# Tuning an antibody against citrate lyase acyl carrier protein

The starting design is an antibody Fv that sits against a helical stretch of a bacterial citrate lyase acyl carrier protein, mainly through its heavy-chain loops. All structures and binding effects here are model predictions, not experimental findings.

Target: MEILNNAIAGTLESSDAQVQVFPQKGELNIHVESSVMNQYGRQIKLTAENTLKQLGVTEGKLIIIDKGALECTLKARIECAVFRSCGQSETNIPWEVL

Starting design: VH: QVQLVQSGAEVKKPGASVKVSCRASGYTITDYDMHWVRQAPGQGLEWMGWSIPRNGDTNYTQKFQGRVTLTTDTSINTAYMELSRLRPDDTAVYYCARENWGESGSTYLDPWGQGTLVTVSS VL: QSVLTQPPSASGSPGQSVTISCTGTSNGNGKMSSVSWYQHHPGKAPKLMIYEDSQRASGVPDRFSGSKSGNTASLTVSGLQAEDEADYYCNSEKSVSTLVFGGGTKLTVL

In silico complex, binder last:
Amino acid sequence: MEILNNAIAGTLESSDAQVQVFPQKGELNIHVESSVMNQYGRQIKLTAENTLKQLGVTEGKLIIIDKGALECTLKARIECAVFRSCGQSETNIPWEVL
Amino acid sequence: QVQLVQSGAEVKKPGASVKVSCRASGYTITDYDMHWVRQAPGQGLEWMGWSIPRNGDTNYTQKFQGRVTLTTDTSINTAYMELSRLRPDDTAVYYCARENWGESGSTYLDPWGQGTLVTVSS
Amino acid sequence: QSVLTQPPSASGSPGQSVTISCTGTSNGNGKMSSVSWYQHHPGKAPKLMIYEDSQRASGVPDRFSGSKSGNTASLTVSGLQAEDEADYYCNSEKSVSTLVFGGGTKLTVL
């Protein structure tokens, strides 16, 4: 999948994460902010990288603002933001990837 | 006044094991990940791996996989590096270093322990 | 395998400026990740000088500055003083906190 448009998923509420995605050529850039960054930052970044790999995303910029999301919540927010960004949300959702 | 204080120098024979301690003060060891780095005589810094004191997870470079074990005793705020089947080329100063995450989401190491010289000779 | 290349030595006279380069192969994305710089006096702990390319660590004099352009990071030491004589290492993250160090640069103050 490709990030073709700006998109957002999730909230800044407790136990959630807000994920914004932006088109960017030539690299994949993941920016993470978390109140527990030193303790959980590695796991948050691994979850993001693995989720993007499963979606076949190799380019773009993500901004993740974590408010204590469970791994499954963070994964779902990344998936949602990417689907909203790629122009496949209306007609050709790849259900096997979800 | 965050500090990492390491155990003293050790002399070992080939085939032995060494266990280096790294005591954290001024912070709770489970709040940060820990890295280990060594420097052999006349060489640069060589990253060995990290541990997550909170859950016991570790990651080692392939070079050290199977010979290094990183552990933490949270009750005494202390991390350990054990290196087994020592060889003369394991002679080095071994450092622990605390991982930090910056505002741009990259990591850096601060503070470092003072280093532990391990000499492996027959 | 990611490699960070530094000159093996650099030198300058007291009061001069010296720039130490760190040139990396890509971490799989065609770009060098954020760079940290460490000062190492033999027999002491390494000391963080610069993190995230250009941020000075607490207590580091402003005569130490860092920058990065493309695949080259630079540490500049201005107003050289005798205590600046040390080994300097660049360090970058490959992915998921896998680190690599440059080979180090011995800075001599003449």
């Amino acid at each position: 999948m490709e990030i073709l448009n700006n998109a957002i998923a999730g909230t800044l509420e407790s136990s959630d994460a807000q994920v914004q995605v932006f088109p960017q050529k030539g690299e994949l850039n993941i920016h993470v902010e978390s109140s527990v960054m030193n303790q959980y930052g590695r796991q948050i970044k691994l979850t993001a990288e693995n989720t993007l790999k499963q979606l076949g995303v190799t380019e773009g910029k993500l901004i993740i603002i974590d408010k204590g999301a469970l791994e499954c919540t963070l994964k779902a927010r990344i998936e949602c933001a990417v689907f909203r960004s790629c122009g496949q949300s209306e007609t050709n959702i790849p259900w096997e990837v979800l | 006044q965050v500090q990492l204080v390491q155990s003293g120098a050790e002399v070992k024979k080939p085939g032995a094991s060494v266990k280096v301690s790294c005591r954290a003060s001024g912070y709770t060891i489970t709040d940060y990940d820990m890295h280990w780095v060594r420097q052999a005589p006349g060489q640069g810094l060589e990253w060995m791996g990290w541990s997550i004191p909170r859950n016991g997870d570790t990651n080692y470079t392939q070079k050290f996989q199977g010979r290094v074990t990183l552990t933490t005793d949270t009750s005494i705020n202390t991390a350990y590096m054990e290196l087994s089947r020592l060889r003369p080329d394991d002679t080095a100063v071994y450092y622990c270093a605390r991982e930090n995450w910056g505002e741009s989401g990259s990591t850096y190491l601060d503070p470092w322990g003072q280093g532990t010289l391990v000499t492996v000779s027959s | 395998q990611s490699v960070l290349t530094q000159p093996p030595s650099a030198s300058g006279s007291p009061g001069q400026s010296v720039t130490i380069s760190c040139t990396g192969t890509s971490n799989g994305n065609g770009k060098m990740s954020s760079v940290s710089w460490y000062q190492h006096h033999p027999g002491k702990a390494p000391k963080l000088m610069i993190y995230e390319d250009s941020q000075r660590a607490s207590g580091v004099p402003d005569r130490f500055s860092g920058s990065k352009s493309g695949n080259t990071a630079s540490l500049t030491v201005s107003g050289l003083q005798a205590e600046d004589e040390a080994d300097y290492y660049c360090n970058s993250e490959k992915s998921v906190s896998t680190l690599v160090f440059g080979g180090g640069t011995k800075l001599t103050v003449l």

Numbering is sequential along each chain, with no antibody numbering scheme. Binder residues are called heavy or light.

Target R42 forms salt bridges with heavy D33 and E99, packs against heavy W50 and hydrogen-bonds to light S97. Heavy W101 lies across target M37, N38, G41, R42 and K45, and its backbone hydrogen-bonds to N38. Around these, heavy Y32 rests on target N38, heavy R54 reaches target Q39 and Y40, the backbone of heavy G105 bonds to target K45, and light V96 meets target L46.

Each round mutates the running best, initially this design, and is compared with it.

## Heavy E103F

Is heavy E103F predicted to reduce binding to the target? Yes, it reduces it. Glutamate and phenylalanine both only graze target H31 from CDR-H3, so the contacts do not explain the loss. The mutation is dropped.

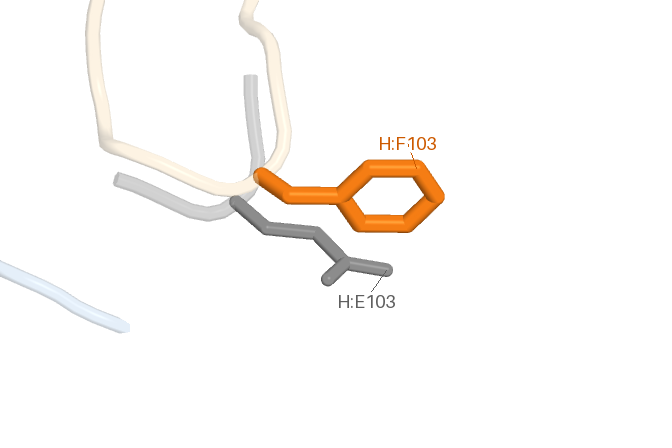
Heavy E103F, with no target residue near enough to draw; close-ups show old side chains in gray, new ones in orange and target residues in blue. Throughout, dashed lines are the polar contacts of just the one model drawn; some don't hold up in repeat predictions, and the text doesn't count them.

## Heavy Y32F/D33H/E99N/G105H

Does heavy Y32F/D33H/E99N/G105H make the modelled association less stable? Yes, far less stable. The variant has no reliable pose. It removes both acids that pair with target R42, alters the ring on target N38 and puts bulk where glycine approached target K45. Losing the salt bridges is a plausible cause, but no single mutation can be blamed. The set is discarded.

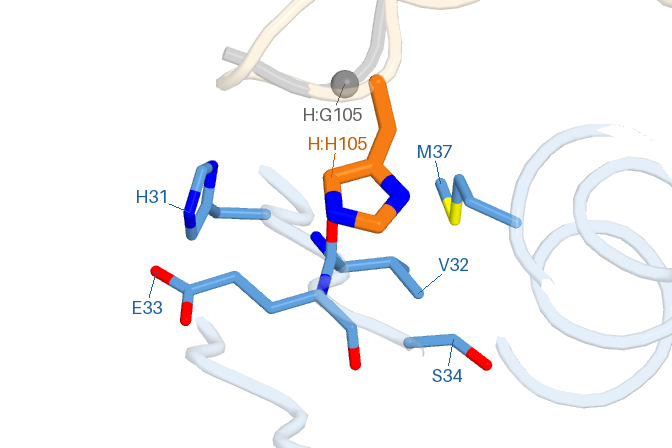
Heavy G105H, with the variant laid onto the earlier pose, beside target H31, V32, E33, S34 and M37.

## Heavy S104T

Before heavy S104T goes on the order sheet, is it expected to hurt binding? No, it is essentially neutral. Either side chain just brushes target H31 from CDR-H3. Elsewhere, heavy D31 gains a backbone hydrogen bond with target Q39 and light V96 meets target K45, while light S97 loses its bond to target R42. Serine stays.

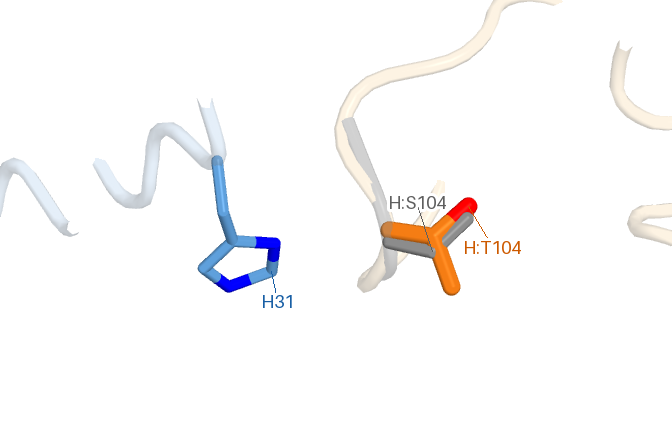
Heavy S104T beside target H31.

## Heavy E103K

True or false: the heavy E103K variant and the running best are predicted to bind about equally? True. Lysine also only grazes target H31. Light K31 gains a salt bridge with target E27 and light V96 meets target K45, but the light S97 bond to target R42 goes. Since charge reversal is tolerated, the phenylalanine result probably reflects something other than the missing acid. Glutamate stays.

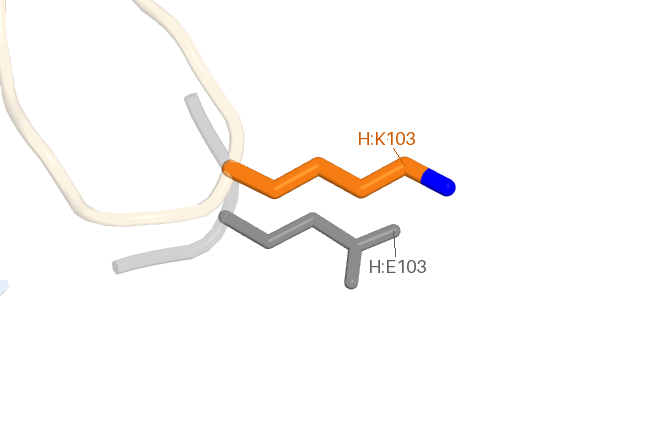
Heavy E103K, with no target residue near enough to draw.

## Heavy W101S

Does heavy W101S reduce predicted binding? Yes, severely. This CDR-H3 tryptophan covers the target helix from M37 to K45, where the absence of a side chain on G41 likely lets a flat ring lie close. Serine cannot supply that surface, and the model no longer places the binder with confidence. Tryptophan stays.

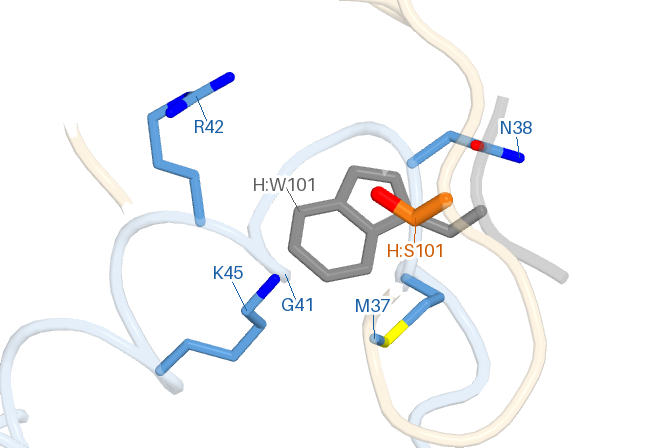
Heavy W101S with target M37, N38, G41, R42 and K45.

## Heavy G105S

Does heavy G105S make the computed association less stable? No, it becomes far more stable. Glycine offered just a backbone hydrogen bond to target K45. Serine keeps that, packs against target H31 and hydrogen-bonds to the backbone of target V32, while light V96 settles onto target R42. A small polar side chain seems well suited to fastening CDR-H3 to the strand beside the helix. This becomes the running best.

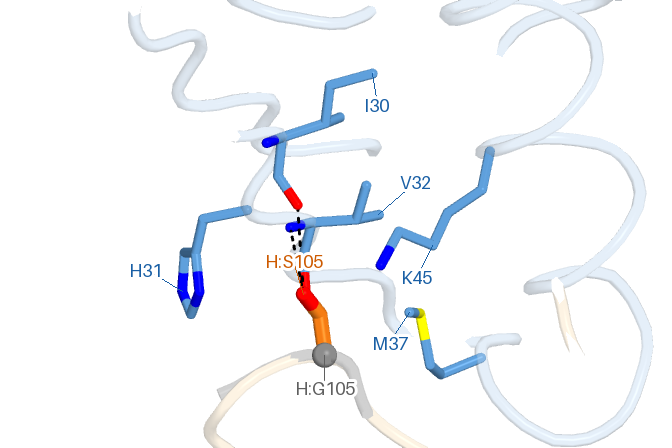
Heavy G105S with target I30, H31, V32, M37 and K45.

## Heavy D31P/Y32G/R54H and light S97D

Before we order heavy D31P/Y32G/R54H with light S97D, is the set expected to hurt binding? Yes, binding suffers badly. The binder adopts a different pose. Heavy D31 and R54 had bonded to target Q39, and heavy Y32 had rested on target N38. Now the proline meets target F22 and K61, the glycine makes only glancing contact and the histidine holds nothing steadily.

Light D97 finds target H31, V32 and a salt bridge with K45, but attractive new contacts need not mean a better complex. Losing the hold on the start of the helix may be the cause, though the mutations cannot be separated. None is kept.

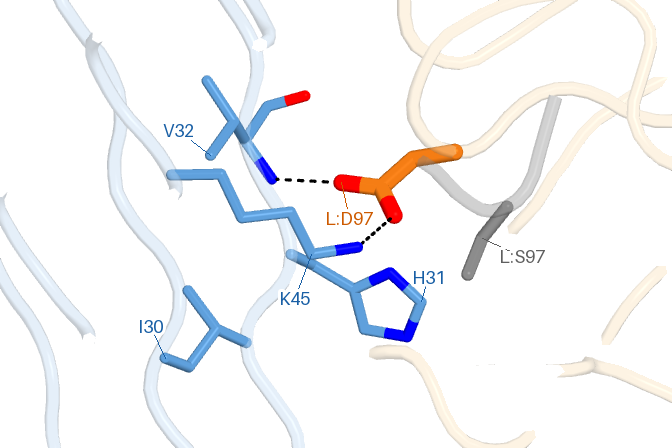
Light S97D, with the old binder laid onto the new pose, near target I30, H31, V32 and K45.

## Light S97T

True or false: light S97T leaves predicted binding about equal to that of the running best? True. In this background, the CDR-L3 serine only skims target R42. Threonine skims target R42 and L46, so its extra methyl group finds little to hold. Serine stays.

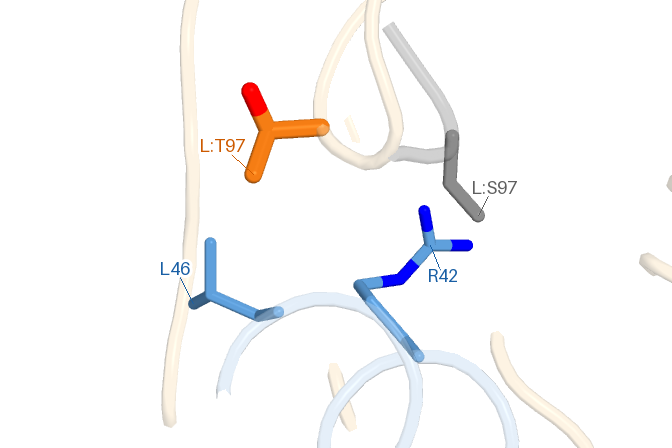
Light S97T, with the old binder laid onto the new pose, near target R42 and L46.

## Heavy D31E

Is heavy D31E predicted to reduce binding? No, binding holds. The CDR-H1 aspartate hydrogen-bonds to target Q39, whereas the longer glutamate only brushes target N38 and Q39. Heavy S105 gains a bond to target K45, which may compensate, or the lost bond may be worth little. The running best is unchanged.

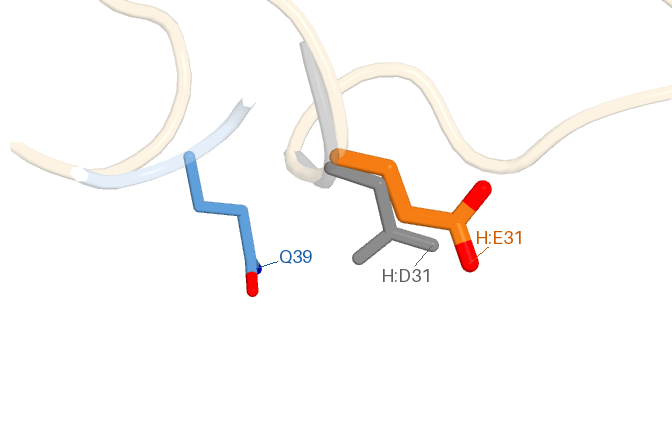
Heavy D31E beside target Q39.

## Heavy E99S

Does heavy E99S make the modelled association less stable? Yes, much less stable. The CDR-H3 glutamate forms a salt bridge with target R42, and serine is both shorter and uncharged. No trustworthy pose remains, which suggests that the arginine needs a countercharge from this position. Glutamate stays.

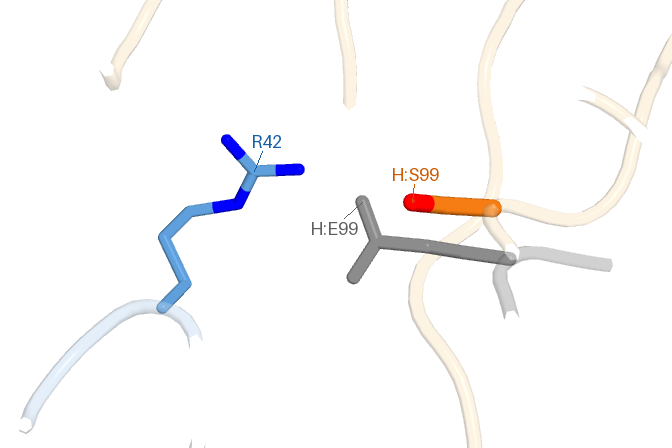
Heavy E99S beside target R42.

## Heavy T107S

Before heavy T107S is ordered, is it expected to hurt binding? No, it actually helps. The CDR-H3 threonine has no lasting target contact, and serine only grazes target R42. The larger changes lie elsewhere: heavy W50 now packs on target L46, and heavy I52 on target R42 and Q43.

Lost are the heavy D33 salt bridge and light V96 packing with target R42, and the heavy S105 backbone bond to target K45. Removing a methyl group may let the loops reseat with CDR-H2 closer to the helix. This becomes the running best.

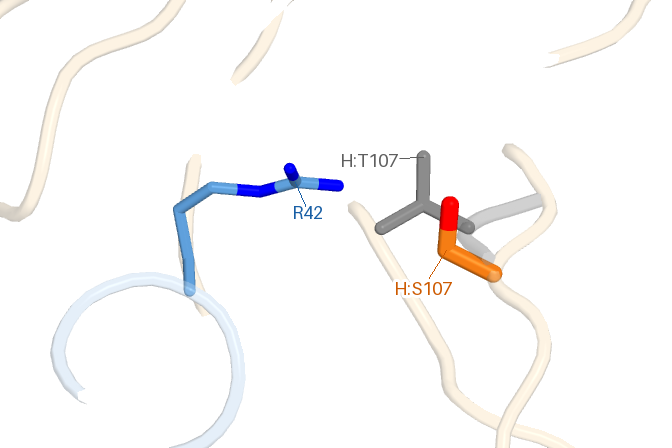
Heavy T107S beside target R42.

## Light S97T with heavy S107 in place

True or false: light S97T and the new running best are predicted to bind about equally? True. Light S97 now hydrogen-bonds to target E49. Threonine keeps that bond and packs on target L46 and E49, while heavy D31 bonds to target Q39 and heavy S105 regains its backbone bond to target K45. The extra contacts bring no clear advantage, so serine stays.

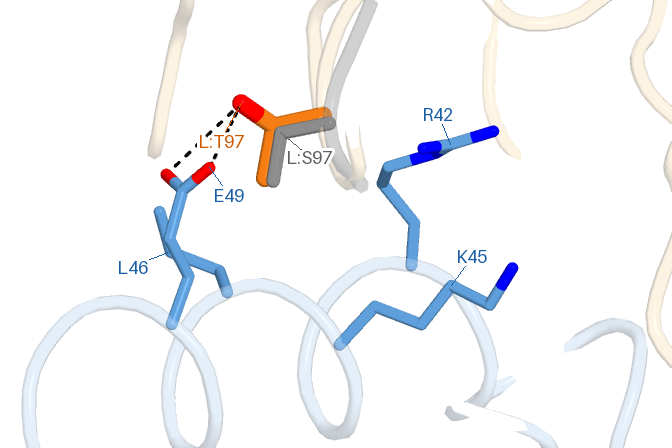
Light S97T with target R42, K45, L46 and E49.

## Light K31Y

Does light K31Y reduce predicted binding? No, binding holds. Neither lysine nor tyrosine at this CDR-L1 position touches the target consistently, which probably explains why such different chemistry matters so little. The running best is unchanged.

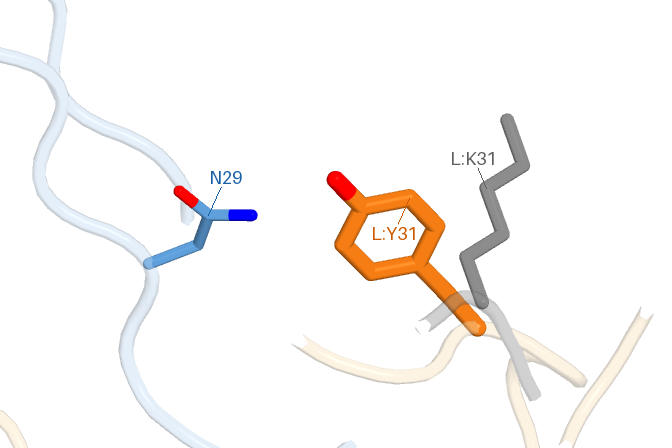
Light K31Y near target N29.

## Heavy D31E/N55K and light K31Y/S97T

Does heavy D31E/N55K with light K31Y/S97T make the computed association less stable? No, it becomes more stable. Heavy position 31 still brushes target N38 and Q39, and light position 31 still has no steady partner. In CDR-H2, heavy K55 gives up asparagine's hydrogen bond to target Q43. Light T97 keeps the bond to target E49 and packs on L46 and E49. Nearby, heavy T30 gains a backbone bond to target Q39 and heavy D33 packs against target R42.

Heavy N55K is never tested alone, and the others were neutral singly, so the gain can be credited only to the combination. The whole set enters the running best.

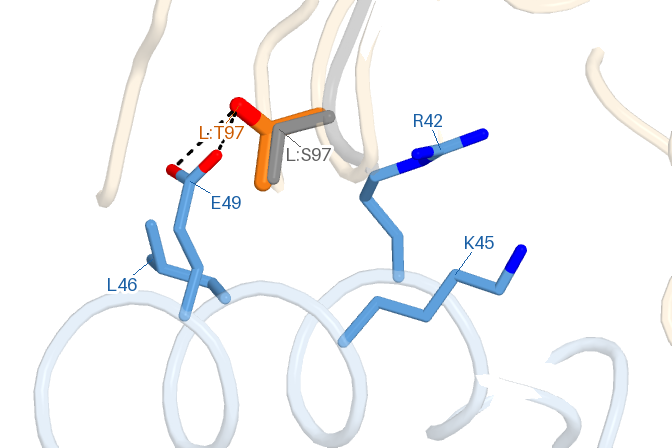
Light S97T within the combined variant, with target R42, K45, L46 and E49.

## Heavy S104D/S105N and light S95Q/L99F

Before we order heavy S104D/S105N with light S95Q/L99F, is the set expected to hurt binding? Yes, binding suffers. Heavy D104 loses a faint contact with target H31. Heavy N105 keeps serine's hold on target H31 and V32 and adds hydrogen bonds to target K45. Light Q95 trades a brush with target E49 for a bond to E27, light F99 packs on target R42 where leucine only grazed it, and heavy W101 bonds to the target M37 backbone.

These mostly added contacts do not explain the decline. Strain or the cost of burying polar groups might, but no culprit is isolated. The set is dropped.

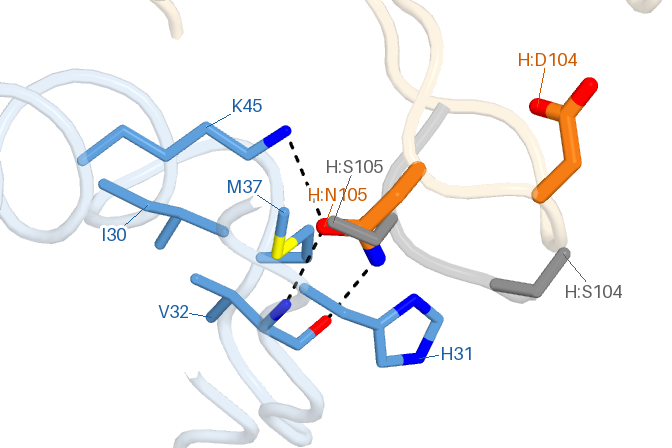
Heavy S105N and S104D with target I30, H31, V32, M37 and K45.

## Heavy S104H

True or false: the heavy S104H variant and the running best are predicted to bind about equally? True. Histidine, like serine and threonine, only skims target H31, so this position appears to have room to spare. Serine stays.

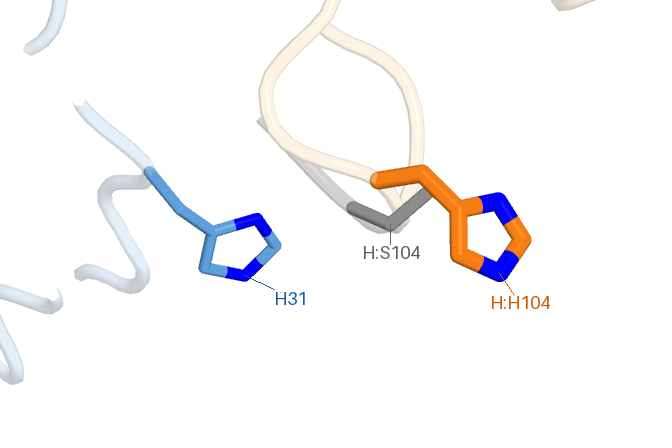
Heavy S104H beside target H31.

## Heavy Y32D

Is heavy Y32D predicted to reduce binding? Yes, it reduces it. The CDR-H1 tyrosine packs against target N38, which the short aspartate hardly reaches. Target Q39 also loses its backbone bond from heavy T30 and its packing with heavy R54, although heavy S105 gains a bond to target K45. The ring probably helps seat this end of the interface, and it stays.

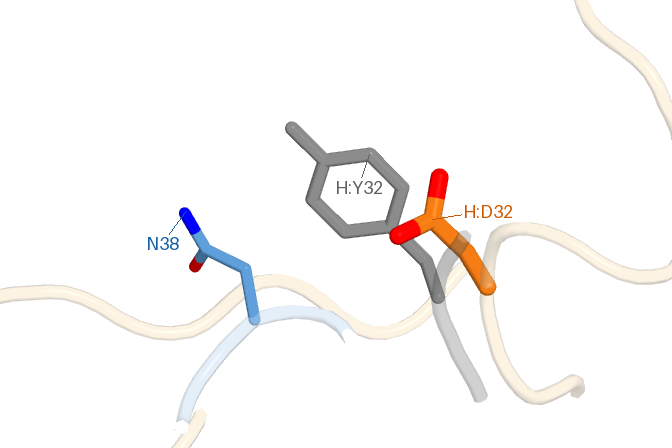
Heavy Y32D beside target N38.

## Light L99I

Does light L99I make the modelled association less stable? No, stability is about the same. The CDR-L3 leucine only grazes target R42, and isoleucine makes no steady contact, so little seems to be at stake. Leucine stays.

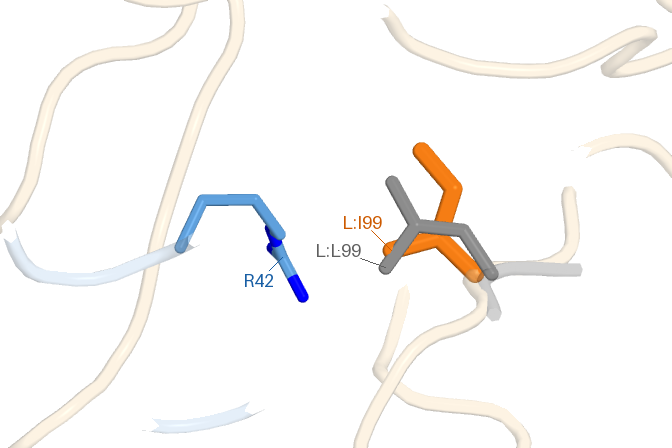
Light L99I near target R42.

## The resulting design and what the target wants

The best design overall carries heavy D31E/N55K/G105S/T107S and light K31Y/S97T. It is predicted to bind far better than the start, with a confidently modelled interface.

Final design: VH: QVQLVQSGAEVKKPGASVKVSCRASGYTITEYDMHWVRQAPGQGLEWMGWSIPRKGDTNYTQKFQGRVTLTTDTSINTAYMELSRLRPDDTAVYYCARENWGESSSSYLDPWGQGTLVTVSS VL: QSVLTQPPSASGSPGQSVTISCTGTSNGNGYMSSVSWYQHHPGKAPKLMIYEDSQRASGVPDRFSGSKSGNTASLTVSGLQAEDEADYYCNSEKSVTTLVFGGGTKLTVL

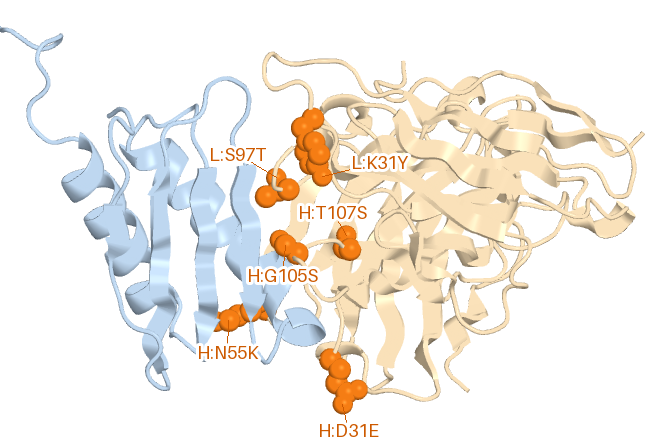
The whole final complex, with the target in pale blue, the binder in pale orange and side chains that differ from the start as orange spheres.

The predictions favor a binder built around target R42 and its helix. That means an acid at heavy 99 to pair with the arginine, a broad tryptophan ring at heavy 101 across target M37 to K45, and tyrosine at heavy 32 against target N38. They also favor serine at heavy 105, bonding to the target V32 backbone, and serine over threonine at heavy 107, apparently for a better overall fit.

Supporting contacts, mostly untested on their own, surround this core. Heavy W50 and I52 provide nonpolar packing along target R42, Q43 and L46, and heavy R54 holds target Q39 and Y40. Light E93 pairs with target K45, light V96 packs between the target's helix and strand, and a hydroxyl at light 97 bonds to target E49.

Heavy 31 and 104 and light 31 and 99 tolerate the single mutations tried, as does heavy 103 with lysine, though not with phenylalanine. Above all, the predictions argue against shrinking the aromatic side chains at heavy 32 and 101, removing the acid at heavy 99, or preferring a variant merely because it makes more contacts.